# Side-chain substitutions in a nanobody against VapC

The target was the ribonuclease VapC from Pseudomonadota, a member of a family of bacterial toxins that cleave RNA. The site was a patch of helices and loops where hydrophobic side chains lie beside charged ones.

Target sequence: MILVDTSIWIDHLRGSDEHLCGLLTDGKVLMHPHVLGEIALGSLKNRAAVLGAMSDLPQTVVATDDEVLRFIDTHALFGLGIGYTDAHLLAAAMLVPGTRVWTRDRRLNAASLRLALAYGLAH

Starting nanobody: EVQLVESGGGLVQAGGSLRLSCAASGSISSILVSRWYRQAPGKQRELVASIFSTDITFYVDSVKGRFTISRDNAENTLYLQMNSLKPEDTAVYYCWDQIVGRGARGYWGQGTQVTVSS

Co-folded model of the target and the binder:
Amino acid sequence: MILVDTSIWIDHLRGSDEHLCGLLTDGKVLMHPHVLGEIALGSLKNRAAVLGAMSDLPQTVVATDDEVLRFIDTHALFGLGIGYTDAHLLAAAMLVPGTRVWTRDRRLNAASLRLALAYGLAH
Amino acid sequence: EVQLVESGGGLVQAGGSLRLSCAASGSISSILVSRWYRQAPGKQRELVASIFSTDITFYVDSVKGRFTISRDNAENTLYLQMNSLKPEDTAVYYCWDQIVGRGARGYWGQGTQVTVSS
Repeated sequence: MILVDTSIWIDHLRGSDEHLCGLLTDGKVLMHPHVLGEIALGSLKNRAAVLGAMSDLPQTVVATDDEVLRFIDTHALFGLGIGYTDAHLLAAAMLVPGTRVWTRDRRLNAASLRLALAYGLAH
Repeated sequence: EVQLVESGGGLVQAGGSLRLSCAASGSISSILVSRWYRQAPGKQRELVASIFSTDITFYVDSVKGRFTISRDNAENTLYLQMNSLKPEDTAVYYCWDQIVGRGARGYWGQGTQVTVSS
């Protein structure tokens, strides 16, 4: 299963991403509630339909704040320039077997690669 | 749907042990995380321990080294082994499961009372 970063979702909502469409059709996308929350802060066309469709996707595990803080410390995720939503994505991918993170952000992708959690698209 | 039923609570003296069980009806392959919570009288419900589908575990500091969370996938049963029990461990203990599915879903058990006397 694939956890898709907020920036990829935003780009897809602006101009359809064919790879993401394929993953959605194949039922391979997991949604994280914090990614949904970040998308909800944006200006969305067809807001109710978009958020409704994203809420209907399979939801991943949401680590508690204490669990995420322990995860950040255990894996030395501090000082890397990633955000708290990024840490939540990495935690969810670590905690659910066969789950990977898809991102175009260099810092999150570097952290994903270090943890062997990166979804393998070049560039 | 998933139904959760806790058992194994009771009255025990300080320093004693109890093993809590939580039997789940449903597909265990769909469980992402299982957690034990507890609620003392007049307190908010608090996390005690978690076990993820990867078998990674988490414990709050107050129980670390004394409590062990585990899961038997063949029996669809979550366990909490509680050793070196203290009066402050007195609470209703609840199991909670999150399953893979449409939307975020969590299921609560009914709770089982644990009472630790001095």

Residues are numbered sequentially along each chain, not by an antibody scheme. All structures and binding effects here were computed, and none was measured.

On the target, the site included a loop from L57 to T64, a helix bearing D66, E67 and R70, and a hydrophobic stretch from M94 to P97. Each mutant was made from the best design so far, called the template, and compared with it.

## Q98→V

Q98, in the nanobody's CDR3, hydrogen-bonded to the backbone of target T60. With Q98→V, the nanobody was predicted to bind far less strongly. No reliable pose emerged, perhaps because valine is shorter and its side chain cannot hydrogen-bond. The starting design remained the template.

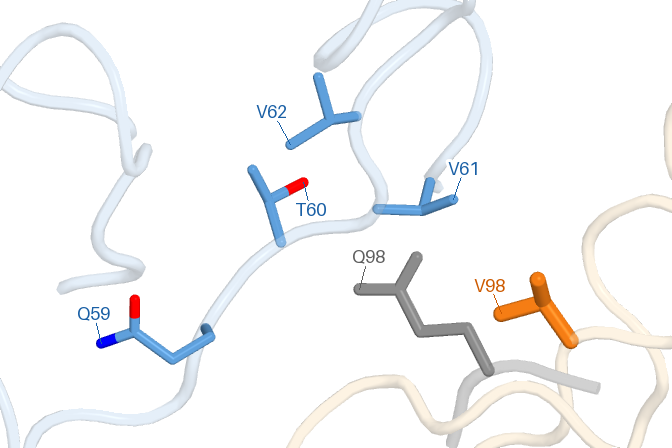
Q98→V beside target Q59 to V62, with the old side chain gray, the new one orange and target residues blue, as in all close-ups. These views use one predicted model apiece and draw its polar contacts as dashes; the text counts only contacts that most of the models share.

## R102→F

CDR3 residue R102 had no lasting contact with the target. Modelled against VapC, mutant R102→F showed essentially no change in affinity and was not kept. Phenylalanine found no steady partner either, which probably explains why losing the charge mattered so little.

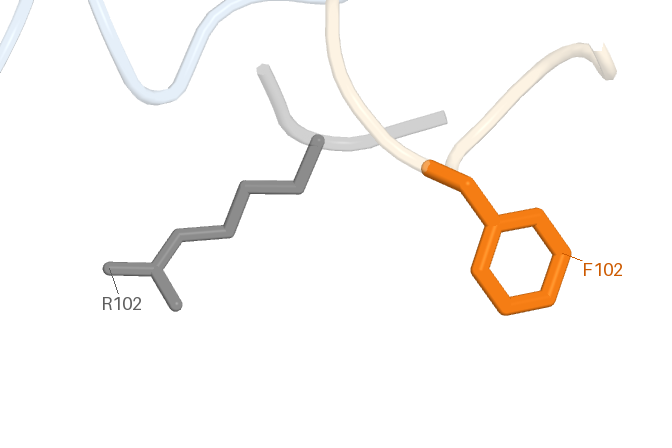
R102→F, with the old binder laid onto the new pose and no target residue near enough to draw.

## F52→M

F52, in CDR2, rested against target V61, E67 and L95, bridging the different parts of the site. F52→M yielded a far looser predicted binder, which could not be placed with confidence and was dropped. Methionine is hydrophobic too, but its flexible chain probably could not replace a broad, rigid ring.

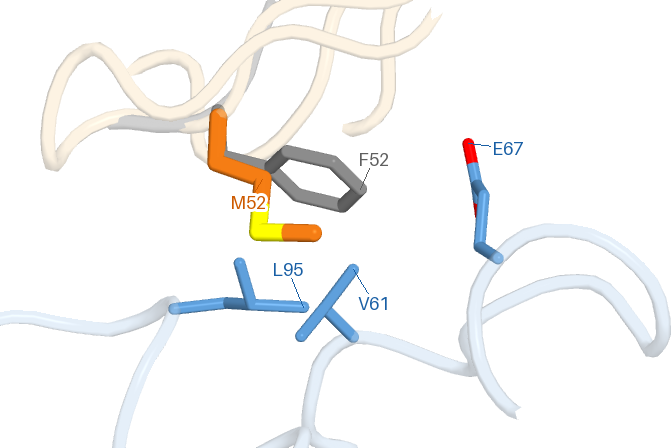
F52→M laid onto the earlier pose, with target V61, E67 and L95.

## F58→Y and Q98→Y

CDR2 residue F58 lay against target D66, E67 and R70, while Q98 bonded to the T60 backbone. Carrying F58→Y and Q98→Y, the nanobody was severely impaired in predicted binding, and the pair was discarded. There was no dependable pose. Losing glutamine again may have been enough, but the added hydroxyl at 58 could not be judged separately.

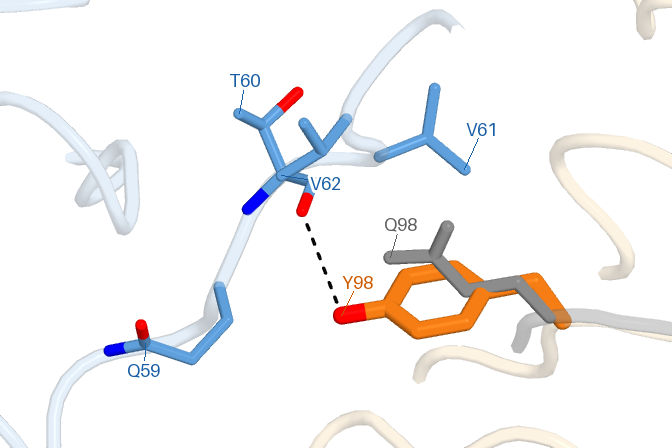
Q98→Y beside target Q59, T60, V61 and V62.

## S53→E and T54→I

In CDR2, S53 only grazed target L95, V96 and P97, whereas T54 packed against them and hydrogen-bonded to the L95 backbone. S53→E with T54→I was predicted to be a large setback and was not kept. The pose became uncertain. A charge beside a hydrophobic patch or the loss of threonine's hydroxyl could each have been responsible.

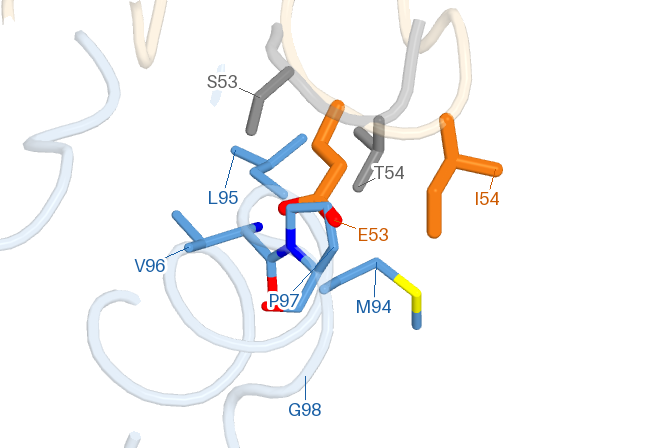
S53→E and T54→I laid onto the earlier pose, with target M94 to G98.

## L32→W and R102→Q

L32, in CDR1, brushed target Q59 and V96, and R102 had no steady partner. When L32→W and R102→Q were made, the nanobody was expected to bind about equally well, so the template stood. W32 hydrogen-bonded to the Q59 backbone and packed against V96, while Q102 stayed unengaged. New contacts did not, in this case, add up to a predicted gain.

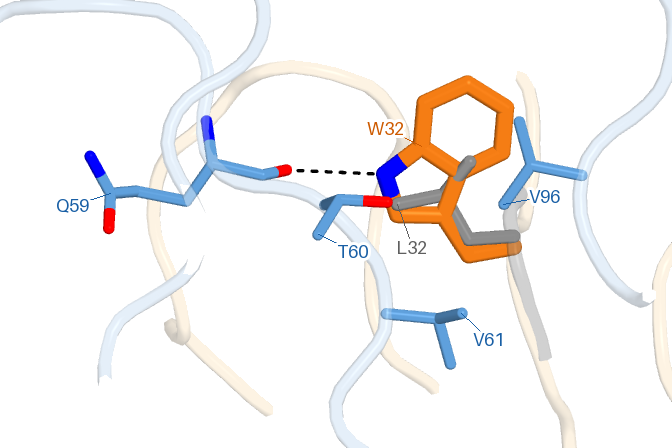
L32→W beside target Q59, T60, V61 and V96.

## T54→N and V100→S

T54 bonded to the target's L95 backbone and leaned on L95, V96 and P97; V100, in CDR3, made no persistent contact. With T54→N and V100→S, the nanobody was predicted to bind more strongly, and this mutant became the template.

N54 hydrogen-bonded to the M94 backbone and still packed against L95 and P97, while S100 had no steady contact. The amide may have suited this backbone better than a hydroxyl did, although the gain belonged to the pair and could not be divided between them.

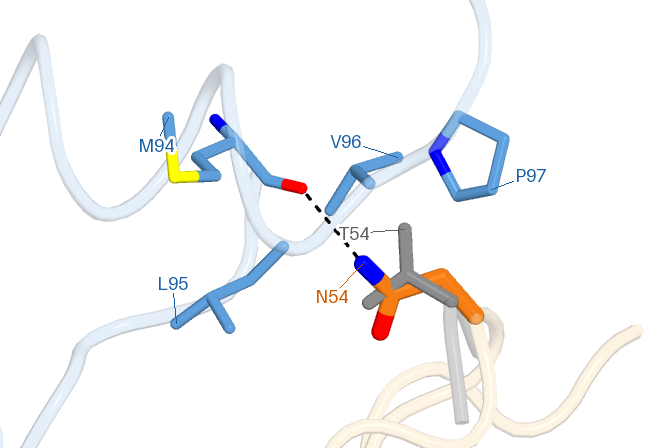
T54→N beside target M94, L95, V96 and P97.

## L32→I

In the new template, L32 lightly touched target Q59, T60 and V61. Mutant L32→I showed a large loss in computed affinity and was set aside. I32 packed against V61, so the contacts did not explain the loss. Isoleucine branches next to the backbone, unlike leucine or tryptophan, and may have strained CDR1.

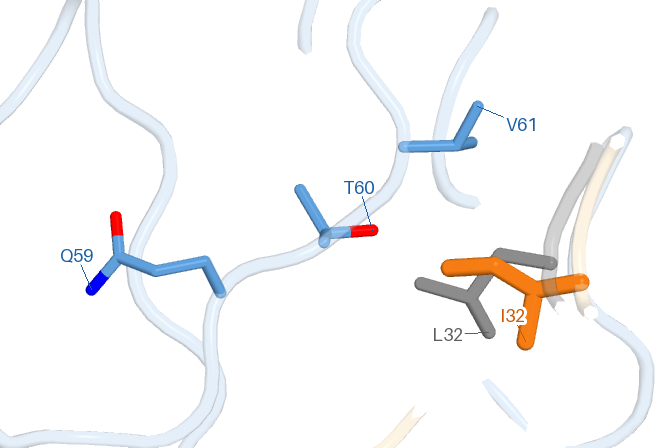
L32→I beside target Q59, T60 and V61.

## S50→K

CDR2 residue S50 hydrogen-bonded to target E67. S50→K gave a much looser predicted binder and was rejected. No convincing pose was found. Lysine might seem a natural partner for glutamate, but it was probably too long for a space where serine already reached, and the nanobody's R35 already paired with that charge.

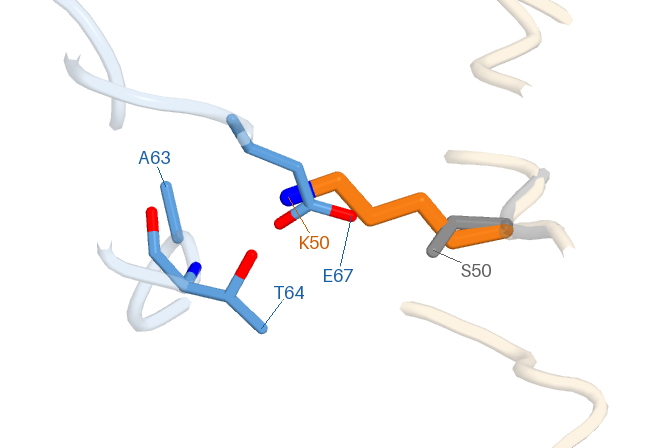
S50→K laid onto the earlier pose, with target A63, T64 and E67.

## R35→T and F52→N

R35, in CDR1, formed a salt bridge with target E67, hydrogen-bonded to the V62 backbone and packed against T64. F52 spanned V61, E67 and L95. Carrying R35→T and F52→N, the nanobody fell far below the template in predicted binding and was not retained. It had no reliable pose, plausibly because short polar residues replaced both a charged anchor and a hydrophobic one.

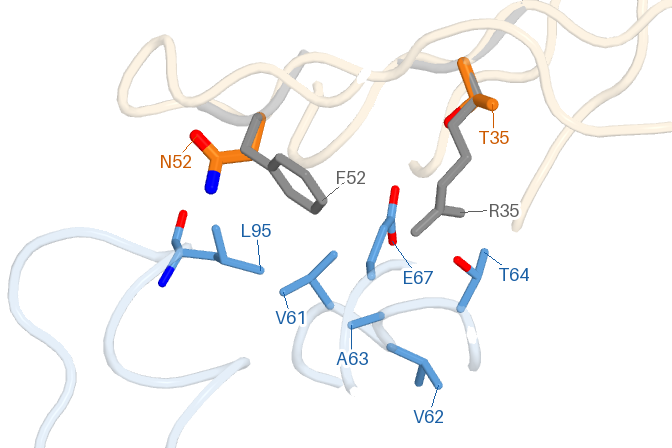
R35→T and F52→N laid onto the earlier pose, with target V61 to T64, E67 and L95.

## I56→T

I56, in CDR2, packed against target L95. I56→T was predicted to be an improvement and was carried forward.

T56 still touched L95. Elsewhere, the nanobody's L32 gained packing against target V61 and V96, and its N54 formed a backbone-to-backbone hydrogen bond with L95. Threonine keeps isoleucine's branched shape but is smaller and more polar, which may have let the loops settle closer.

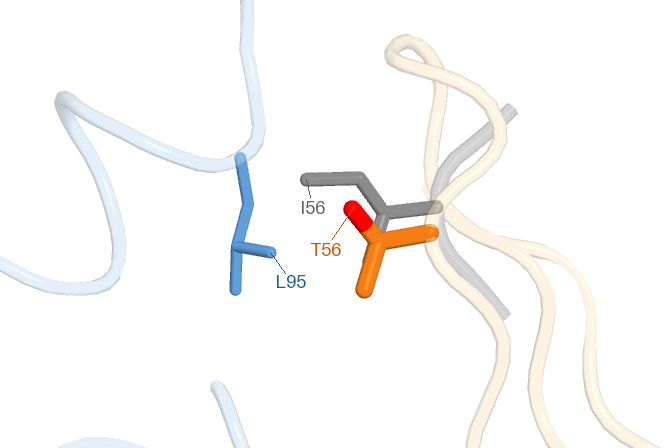
I56→T beside target L95.

## S53→I

By this point, the nanobody's S53 hydrogen-bonded to the backbone of target L95. Once S53→I was made, the nanobody was expected to bind better, and the mutant became the template.

I53 packed against V96, and R35 regained its contact with T64. In exchange, L32 left V96 and N54 lost its backbone bond to L95. Covering V96 with a hydrophobic side chain apparently outweighed the lost interactions.

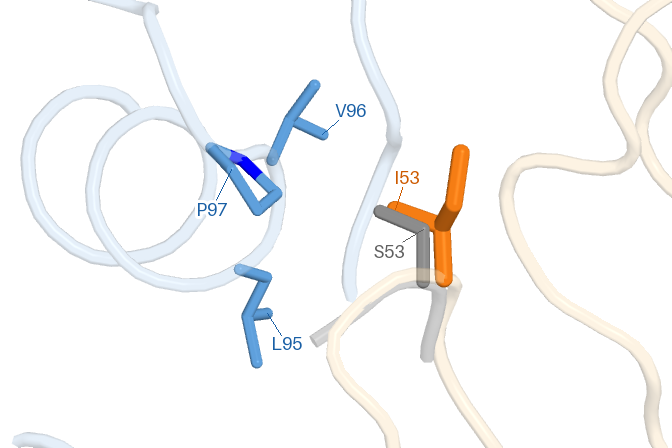
S53→I beside target L95, V96 and P97.

## F52→L

F52 still lay across target V61, E67 and L95. With F52→L, the nanobody was predicted to bind much less strongly, so phenylalanine stayed. The mutant had no trustworthy pose. Like methionine, leucine supplied hydrophobicity without a flat ring, suggesting that size and shape mattered here.

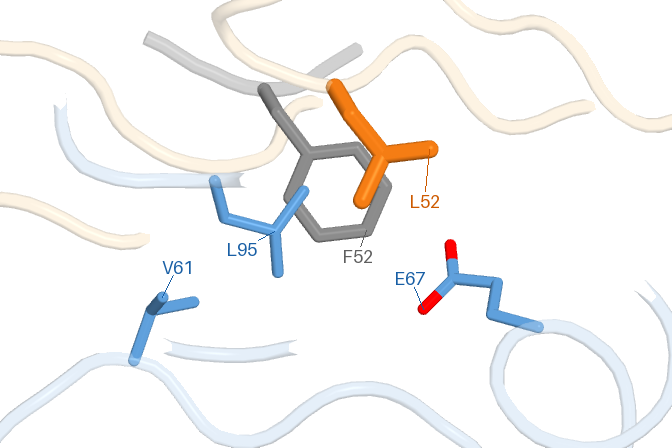
F52→L beside target V61, E67 and L95.

## I53→P

The nanobody's I53 rested on target V96. Mutant I53→P showed a loss in modelled affinity and was not adopted. P53 touched V61 as well as V96, and N54 recovered its backbone bond to L95. However, L32 left V61, and CDR3 residue G103 lost a backbone hydrogen bond to target L57. Proline's rigid backbone may have shifted the fit at the other loops' expense.

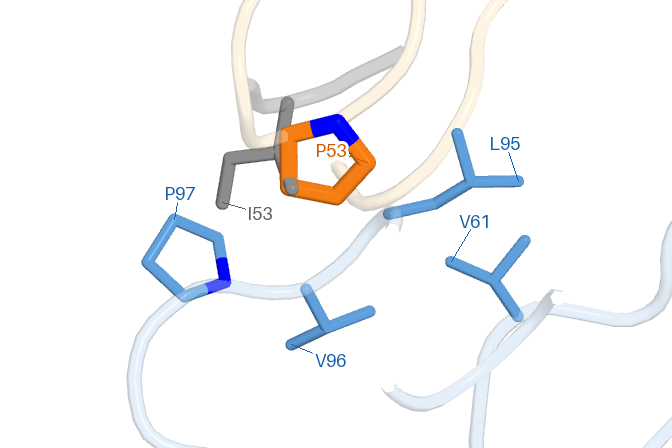
I53→P beside target V61, L95, V96 and P97.

## F52→R

F52 offered an uncharged ring to target V61, E67 and L95. F52→R yielded a far weaker predicted binder and was discarded. No pose could be assigned with confidence. Arginine could in principle pair with E67, but a flexible, charged chain was probably a poor replacement for the ring between V61 and L95.

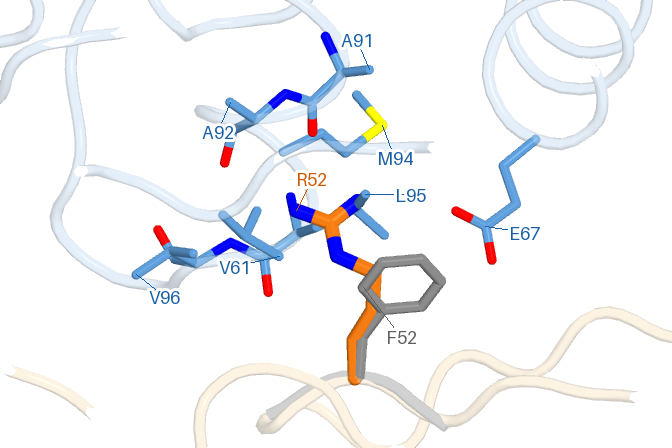
F52→R laid onto the earlier pose, with target V61, E67, A91, A92 and M94 to V96.

## N54→I

The nanobody's N54 bonded to the backbone of target M94 and packed against L95 and P97. Carrying N54→I, it was greatly impaired in predicted binding, so asparagine stayed.

I54 kept the packing but lost the hydrogen bond. The L32 contact with V61, the I53 contact with V96 and a bond from Q98 to the V62 backbone also disappeared. Together with the earlier mutant containing I54, this suggested that a polar group here, as in threonine or asparagine, helped to position the binder.

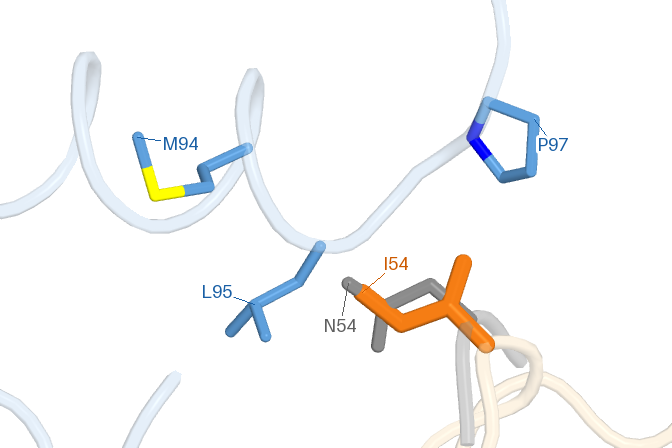
N54→I beside target M94, L95 and P97.

## R35→F

The nanobody's R35 engaged target E67, T64 and the V62 backbone. R35→F was predicted to be a major setback and was dropped. The model gave no secure pose, probably because a phenyl ring offers bulk but neither a salt bridge nor a side-chain hydrogen bond.

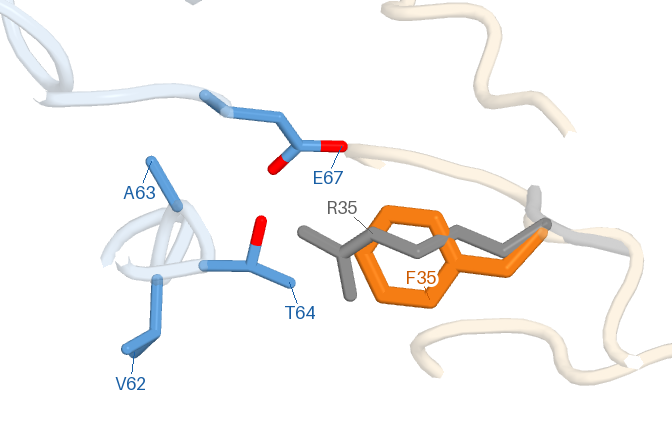
R35→F laid onto the earlier pose, with target V62, A63, T64 and E67.

## R35→N

R35 linked the target's V62 backbone and T64 to the charge of E67. When R35→N was made, the nanobody was expected to bind far worse, and the template was unchanged. The pose was again unresolved. Asparagine can donate hydrogen bonds but, like threonine and phenylalanine, lacks arginine's reach and charge, which this position seemed to need.

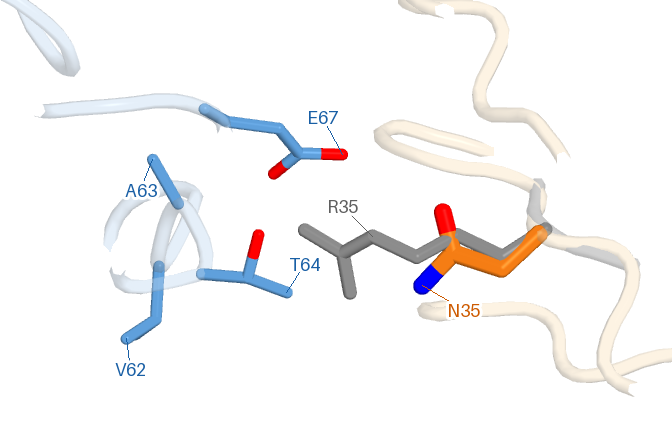
R35→N laid onto the earlier pose, with target V62, A63, T64 and E67.

## The final design

The best design carried S53→I, T54→N, I56→T and V100→S. It was predicted to bind far better than the starting nanobody, with a confidently modelled interface.

Final sequence: EVQLVESGGGLVQAGGSLRLSCAASGSISSILVSRWYRQAPGKQRELVASIFINDTTFYVDSVKGRFTISRDNAENTLYLQMNSLKPEDTAVYYCWDQISGRGARGYWGQGTQVTVSS

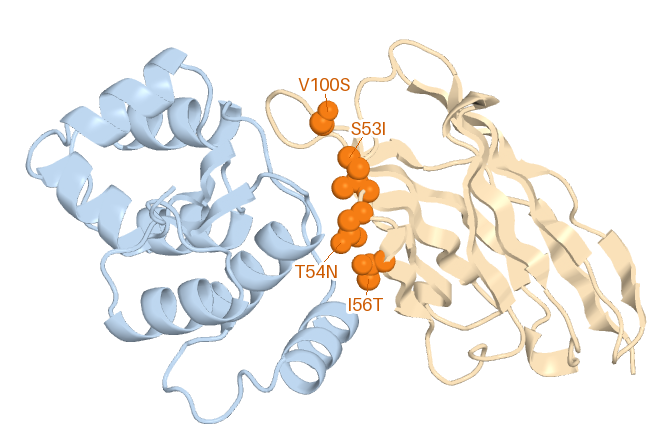
The final complex, with the target pale blue, the binder pale orange and side chains that differ from the start as orange spheres.

## What VapC wants from a binder

The predictions favored a core of long, positive R35 and small, polar S50 facing target E67, with the F52 ring spanning V61, E67 and L95. They also favored keeping Q98, which bonded to the T60 and V62 backbone in the final design. F58 covered the target's charged helix but was never changed alone.

The predicted gains centered on CDR2, against target M94 to P97. This stretch favored hydrophobic isoleucine at 53, a hydrogen-bonding asparagine at 54 and the smaller threonine at 56. Position 102 tolerated change, and the contribution of S100 remained unknown.

The predictions argued against replacing R35 or F52, forcing lysine into position 50, or putting proline at 53 or isoleucine at 32 or 54. Across this site, they favored side chains that fitted in length and shape as well as in charge or hydrophobicity.